A long helical surface poses a particular chemical problem: its nonpolar side chains are spread along the helices and interspersed with polar groups, so a binder must cover the former while accommodating the latter. The target here is a phasin family protein from Hyphomicrobiales, and the binder is a 92-residue helical miniprotein. All structures and binding effects are computed predictions, with no experimental measurement behind them.

Target sequence: MTATVPTFEDFQKLSKQQLDAVNAAATTVAKGLQEIATESSEYSKKSFAASSAVVEKLIGAKSVETAIQIQTEYAKSAYEGFVAQANKINEIFAKVATDAFKPVESAFSKTPVAQ

Starting binder: SKRIRRLLRENRRIRRKFRKAQREFRRVMRRNLRAITEALDANSDGGGPVEGIEDLVSAVESLLDDLPEYPDDPDDPDPFGAVDELDPEVVD

A model of the two together, with the target as the first chain:
């Protein structure tokens, strides 16, 4: 064979490069998921604080009409806050998808020849 | 009262919109999490587990399940129970 038969050491080198690329992708994914968890946790804290404030307003409400209006304003504010949060999370996912698979792509473009 | 019915109609419309947005976001989020996990598994060639990723996926899904939900049944009573009402869309 003009191409050398792969040795055990050649196979180990290819496997190590592939493993390193997968580990780099996994690290990027883990970091992105940690960021998403942090953003979601902060959003939940803000949402709980906003709900608690609404409950205090509702306890002080003197009419059904006022109570419904308080709930409606809360629903509008909660919707807008959720849309903003959803956009942040979507941006993190897009970045993760791009960054996570760069190291894998790079590793596959380095095909060893007679090493 | 007409004013109370109008306020309830607006309230229900916004809450439905919010619940729909939450359901759609959860669906997209789970799809994205699955796609990332499957891409990592494909690159691992089934032999190398990506430890910790599944735990992070579960943590993110649990945080999403903690998001506030509103009833999506138009027949649910007002939480205050003070208004006897019909669905405005049915009345018209």
């Amino acid at each position: 064979m003009t191409a050398t038969v792969p040795t055990f050491e050649d196979f180990q080198k290819l496997s190590k490069q592939q493993l390193d690329a997968v580990n780099a992708a996994a690290t990027t994914v883990a970091k992105g998921l940690q960021e998403i968890a942090t953003e979601s946790s902060e959003y939940s804290k803000k949402s709980f604080a906003a709900s608690s404030a609404v409950v205090e307003k509702l306890i002080g409400a003197k009419s059904v009409e006022t109570a419904i209006q308080i709930q409606t304003e809360y629903a509008k504010s909660a919707y807008e806050g959720f849309v903003a949060q959803a956009n942040k999370i979507n941006e993190i996912f897009a970045k993760v998808a791009t960054d996570a698979f760069k190291p894998v792509e790079s590793a596959f473009s380095k095909t060893p020849v007679a090493q | 009262s007409k004013r109370i019915r109008r306020l309830l109609r607006e309230n229900r419309r916004i809450r439905r919109k919010f619940r729909k947005a939450q359901r759609e976001f959860r669906r997209v989020m789970r799809r994205n999490l699955r796609a990332i996990t499957e891409a990592l598994d494909a690159n691992s060639d089934g032999g190398g587990p990506v430890e910790g990723i599944e735990d992070l996926v579960s943590a993110v899904e649990s945080l999403l399940d903690d998001l506030p939900e509103y009833p999506d049944d138009p027949d649910d009573p007002d939480p205050f129970g003070a208004v006897d009402e019909l669905d405005p869309e049915v009345v018209d």

Each step makes one or more substitutions in the running best, initially the starting binder, and is compared with it. Substituted positions always belong to the binder, and the residues they contact belong to the target.

## Step 1: position 33

The substitution is L to F at position 33, in helix 1, where the leucine rests against target F93. Predicted affinity rises, and this design becomes the running best. The phenylalanine keeps F93 and also reaches target L33, suggesting that the larger ring bridges two hydrophobic side chains that leucine could not span.

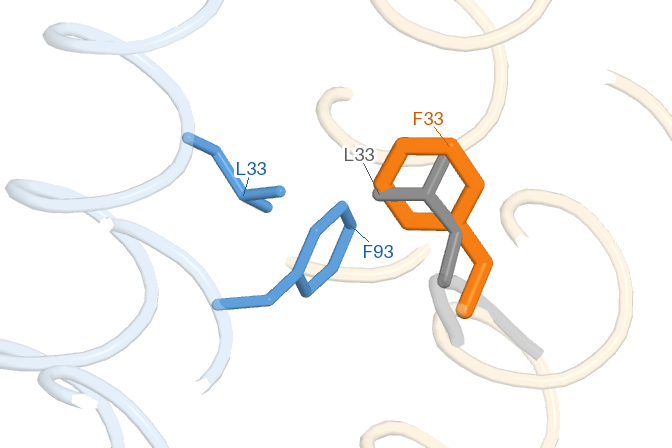
L to F at position 33 beside target L33 and F93, with the old side chain gray, the new one orange and target residues blue. These views use one predicted model apiece and draw its polar contacts as dashes; the discussion ignores those that don't recur across predictions.

## Step 2: positions 22, 33 and 49

This step combines Q to A at position 22, F to N at position 33 and P to Y at position 49. The glutamine contacts target F82, the phenylalanine target L33 and F93, and the loop proline grazes N23 and A26. The variant is expected to be a much weaker binder and is dropped. Alanine retains F82 and tyrosine settles against N23 and A26, but asparagine loses target L33. A polar amide in that hydrophobic patch is a plausible cause, though its effect is not isolated.

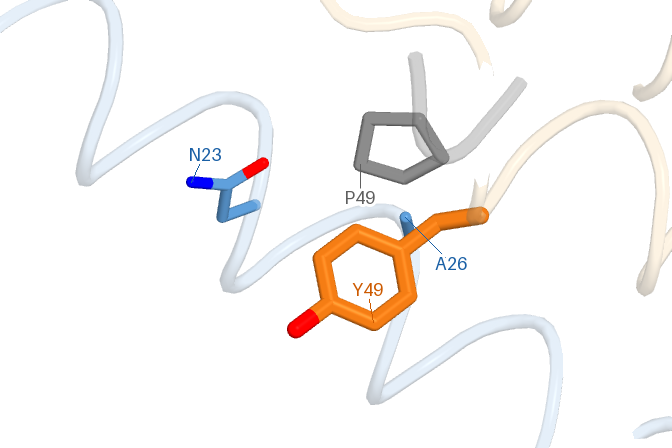
P to Y at position 49, with target N23 and A26.

## Step 3: position 18

F to I at position 18 replaces a helix 1 ring that lies against target A78, Y79 and F82. The design ranks worse, so the running best stands. Isoleucine keeps Y79 and picks up A75 but leaves A78 and F82. Branched close to the backbone, it may be poorly shaped for this spot.

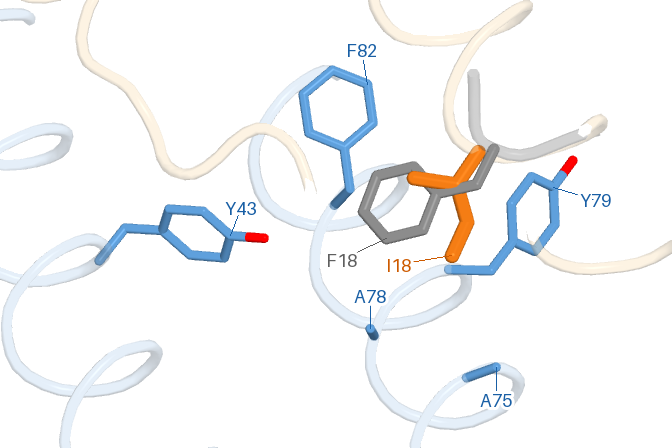
F to I at position 18, with target Y43, A75, A78, Y79 and F82.

## Step 4: position 36

The substitution I to G at position 36 removes a helix 1 side chain in contact with target V29 and F93. By the model, the result is far less likely to bind, and it is discarded. Glycine only brushes F101, and the binder shifts on the target. The change probably empties a hydrophobic space while also making the helix more flexible.

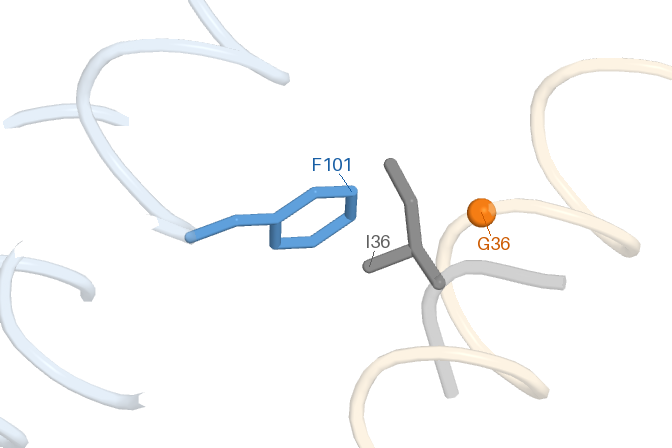
I to G at position 36 near target F101, with the old binder laid onto the new pose.

## Step 5: position 64

L to Y at position 64 alters a helix 2 residue that touches target I36. The modelled interaction gets stronger, and the tyrosine is carried forward. It lies against target S40 and Q85 and forms hydrogen bonds with both. The likely advantage is a ring that supplies packing surface while its hydroxyl satisfies polar groups, which leucine cannot do.

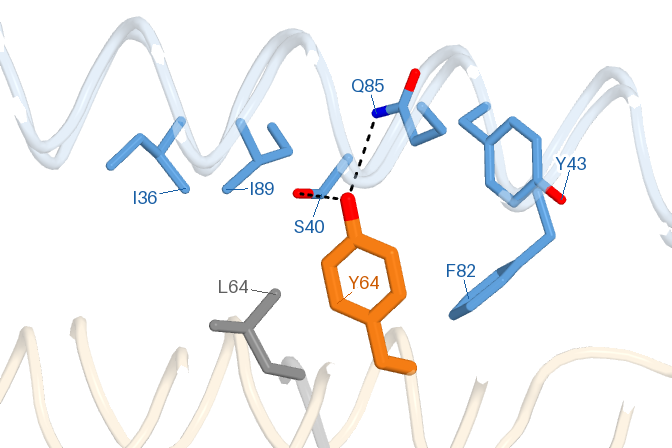
L to Y at position 64, with target I36, S40, Y43, F82, Q85 and I89.

## Step 6: positions 17, 18 and 83

The substitutions are K to E at position 17, F to L at position 18 and V to L at position 83. The lysine touches target Y79, the phenylalanine A78, Y79 and F82, and the valine, in helix 3, only skims I68 and Q71. This design ranks better and becomes the running best, with all three retained.

E17 stays on target Y79, while L18 gives up F82 but, unlike the earlier isoleucine, keeps A78. The longer L83 fits against target A67, I68 and Q71. Elsewhere, binder N11 and R15 gain hydrogen bonds to target Q71, and binder E69 gains one to Y74. These additions may explain the gain, but no single substitution can be credited.

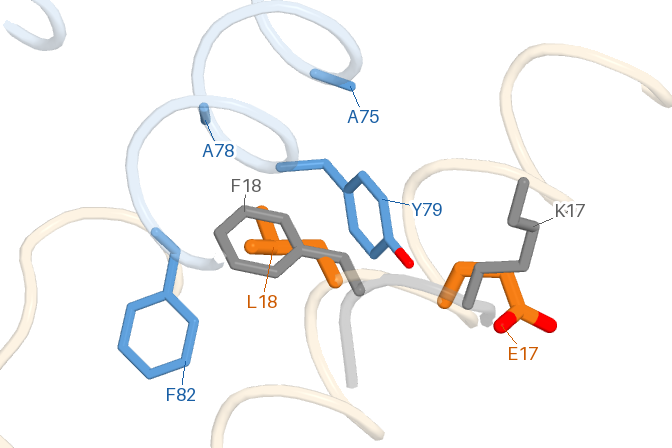
F to L at position 18 and K to E at position 17, with target A75, A78, Y79 and F82.

## Step 7: positions 52, 63 and 86

Here G to L at position 52 accompanies L to A at position 63 and L to V at position 86. The glycine has no consistent partner, L63 lies on target S40 and S41, and L86 grazes V64. Predicted affinity falls sharply, and none is kept. The binder shifts, and all three new side chains make only marginal contact. Lost packing at position 63 could be responsible, as could stiffening the loop at position 52.

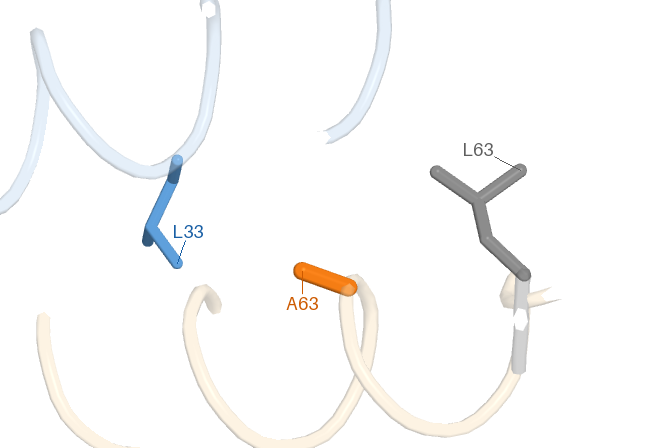
L to A at position 63 near target L33, with the old binder laid onto the new pose.

## Step 8: positions 15, 25 and 33

Helix 1 receives R to L at position 15, F to S at position 25 and F to M at position 33. The arginine hydrogen-bonds to target Q71, F25 spans F82, A86 and I89, and F33 touches target L33 and F93. The design ranks far worse and is set aside. Methionine preserves both contacts, but leucine trades the hydrogen bond for contact with A75, and serine reaches only F82. The lost bond and the uncovered hydrophobic surface are both plausible contributors.

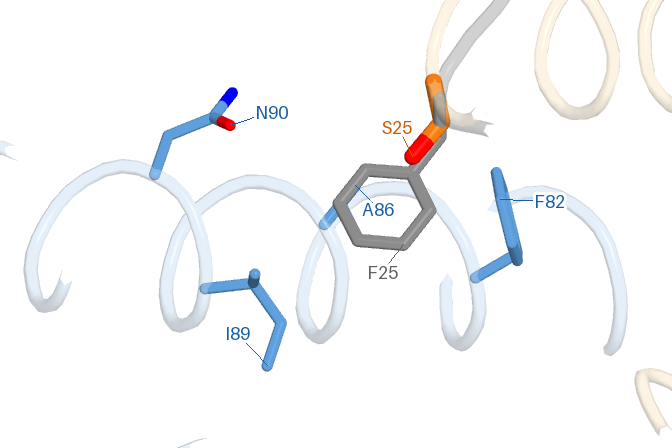
F to S at position 25, with target F82, A86, I89 and N90.

## Step 9: position 63

L to F at position 63 enlarges the helix 2 residue resting on target S40 and S41. A weaker binder is expected, so leucine stays. The ring contacts S40 and S44 instead, and binder N11 and R15 lose their earlier bonds to target Q71, although N11 finds its backbone. Extra bulk against these small serines may disturb how the binder sits.

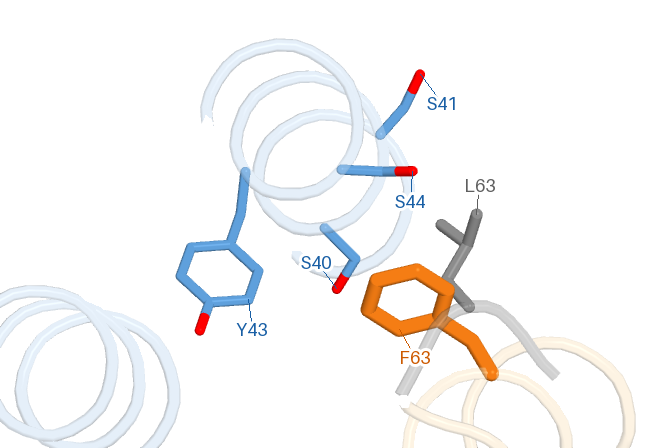
L to F at position 63, with target S40, S41, Y43 and S44.

## Step 10: position 81

G to Q at position 81 adds a side chain to a helix 3 residue with no lasting target contact. Predicted affinity is essentially unchanged, and the running best remains. The glutamine just brushes target Q71, probably too lightly to matter.

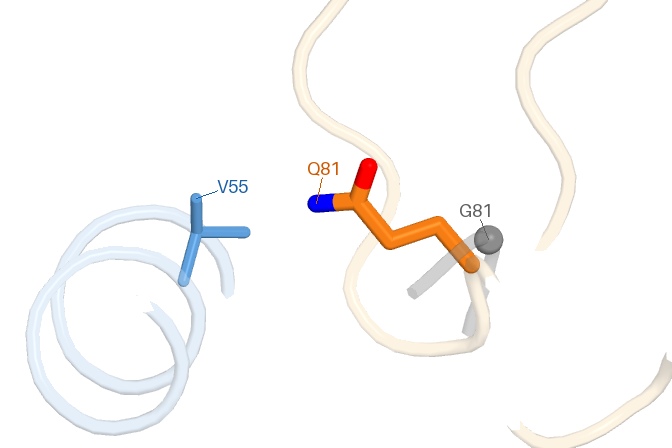
G to Q at position 81, with target V55.

## Step 11: position 33

F to Y at position 33 adds a hydroxyl to the ring lying between target L33 and F93. The modelled interaction gets weaker, and the substitution is rejected. Tyrosine loses target L33 and scarcely meets F93. Unlike the surroundings of binder position 64, this patch seems to offer a hydroxyl no partner to repay its burial.

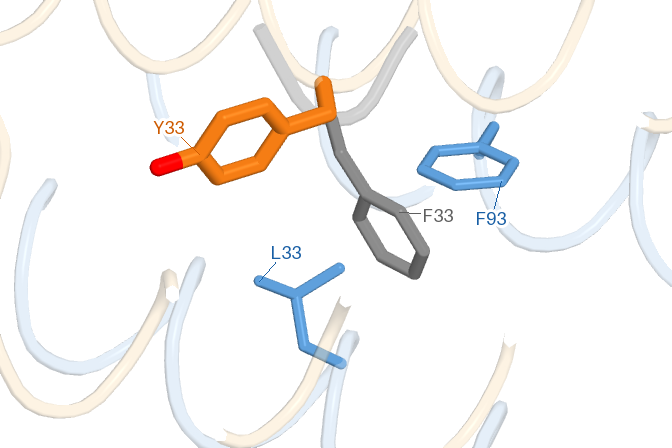
F to Y at position 33, with target L33 and F93.

## Step 12: positions 18, 53 and 68

This step makes L to W at position 18, I to M at position 53 and P to F at position 68. The leucine touches target A78 and Y79, the isoleucine V29 and L33, and the loop proline S47, F48 and S51. The variant is less likely to bind, by the model, and is not adopted. Tryptophan adds F82 and methionine keeps the same partners, but phenylalanine abandons the proline's site for F82. Loop rearrangement may outweigh the added aromatic contact, though the effects cannot be separated.

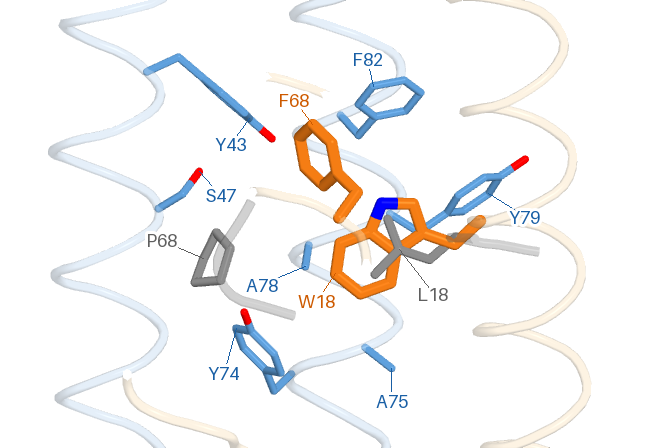
L to W at position 18 and P to F at position 68, with target Y43, S47, Y74, A78, Y79 and F82.

## Step 13: positions 25, 56 and 80

F to Y at position 25 comes with L to H at position 56 and F to L at position 80. F25 covers target F82, A86 and I89, and L56 contacts target L33 and A37. F80 lies on Q71, Y74 and A75, with a backbone hydrogen bond to Q71. The modelled interaction gets much weaker, leaving the running best in place. Tyrosine keeps its partners, histidine makes only glancing contact, and L80 keeps the bond but loses packing against Q71. The polar histidine on a nonpolar surface is one suspect.

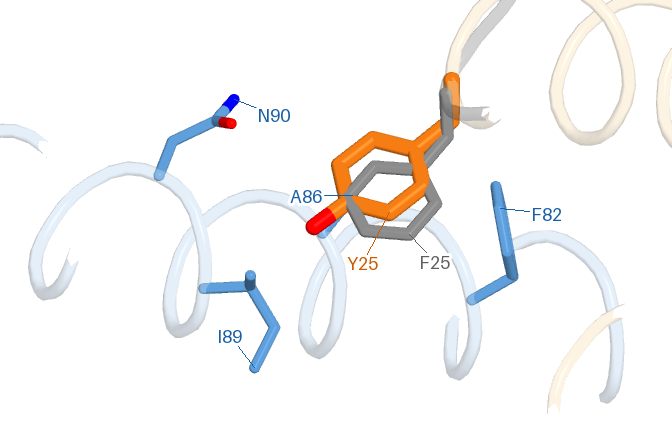
F to Y at position 25, with target F82, A86, I89 and N90.

## Step 14: positions 25, 56 and 69

F to Y at position 25 is now joined by L to I at position 56 and E to N at position 69. F25 and L56 start with the contacts just described, and the loop glutamate hydrogen-bonds to target Y74. Predicted affinity drops steeply, and the set is discarded. Tyrosine again keeps its partners, isoleucine exchanges target L33 and A37 for A30, and asparagine disengages. Disrupted packing at position 56 could explain both this step and the previous one, but the shared tyrosine cannot be ruled out.

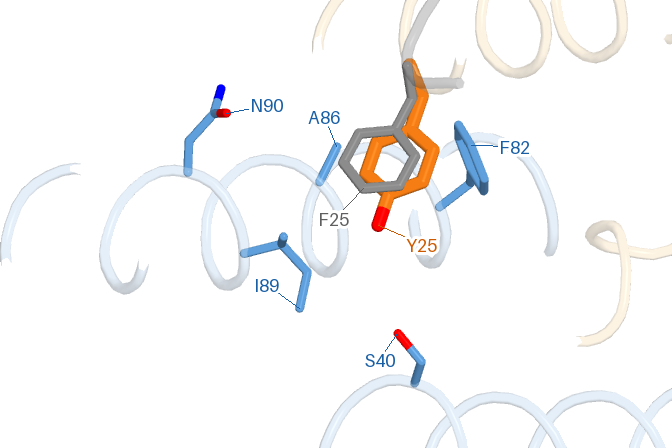
F to Y at position 25, with target S40, F82, A86, I89 and N90.

## Step 15: position 21

A to P at position 21 changes a residue midway along helix 1 that touches target F82. The design ranks far worse and is not kept. Proline contacts Y79 instead, and binder E10 loses its salt bridge to target K76, as R15 does its bond to Q71. Lacking a backbone NH, proline probably distorts the helix that aligns these residues.

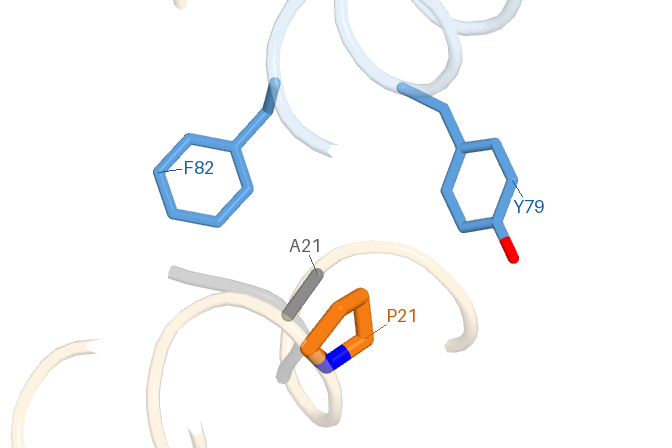
A to P at position 21, with target Y79 and F82.

## Step 16: position 33

F to R at position 33 puts a charge in place of the ring contacting target L33 and F93. Predicted affinity falls, so phenylalanine remains. Arginine finds no stable contact, consistent with a patch that favors nonpolar side chains.

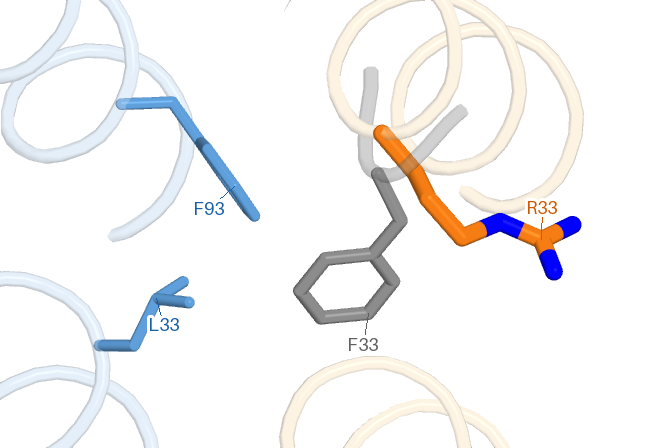
F to R at position 33, with target L33 and F93.

## Step 17: position 39

A to M at position 39 lengthens a helix 1 residue touching target F101. This variant is expected to be a weaker binder and is dropped. Methionine still touches F101, but binder L40 no longer does, and more distant polar links to target K76 and Y74 disappear. Crowding is possible, though the local contacts do not clearly explain the result.

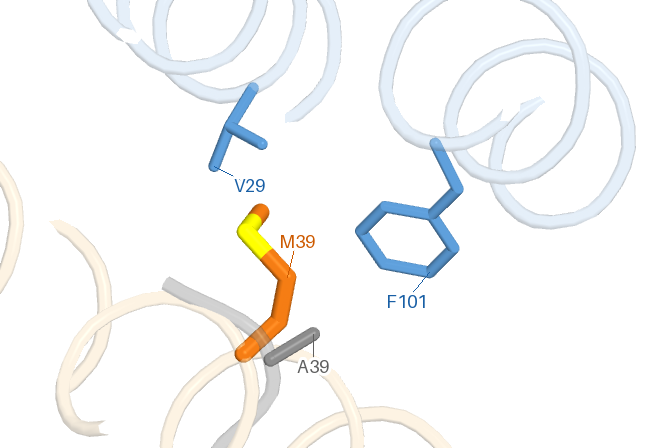
A to M at position 39, with target V29 and F101.

## The resulting design

The best design is that of step 6, carrying binder E17, L18, F33, Y64 and L83. It ranks far better than the start, and its interface is predicted with confidence.

Final binder: SKRIRRLLRENRRIRRELRKAQREFRRVMRRNFRAITEALDANSDGGGPVEGIEDLVSAVESLYDDLPEYPDDPDDPDPFGALDELDPEVVD

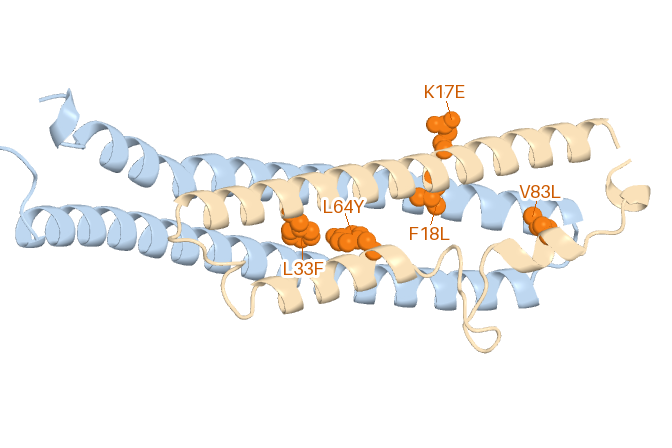
The whole final complex, with the target pale blue, the binder pale orange and side chains that differ from the start as orange spheres.

The predictions favor an unbroken first helix with a hydrophobic face. Single substitutions support phenylalanine at binder position 33, bridging target L33 and F93, and isoleucine at 36, against target V29 and F93. In helix 2, they support leucine at 63 and tyrosine at 64, whose hydroxyl pairs with target S40 and Q85.

Less direct evidence favors binder F25 across target F82, A86 and I89, L18 on A78 and Y79, L56 on target L33 and A37, and L83 beside A67, I68 and Q71. Hydrogen bonds from binder N11 and R15 to target Q71 also appear worth preserving, since many lower-ranked variants lose them.

The predictions argue against proline at binder position 21, glycine at 36, isoleucine at 18, a hydroxyl or charge at 33, and added bulk at 39 or 63. Overall, they favor nonpolar side chains sized to the space available, with polar groups placed where the target offers a partner.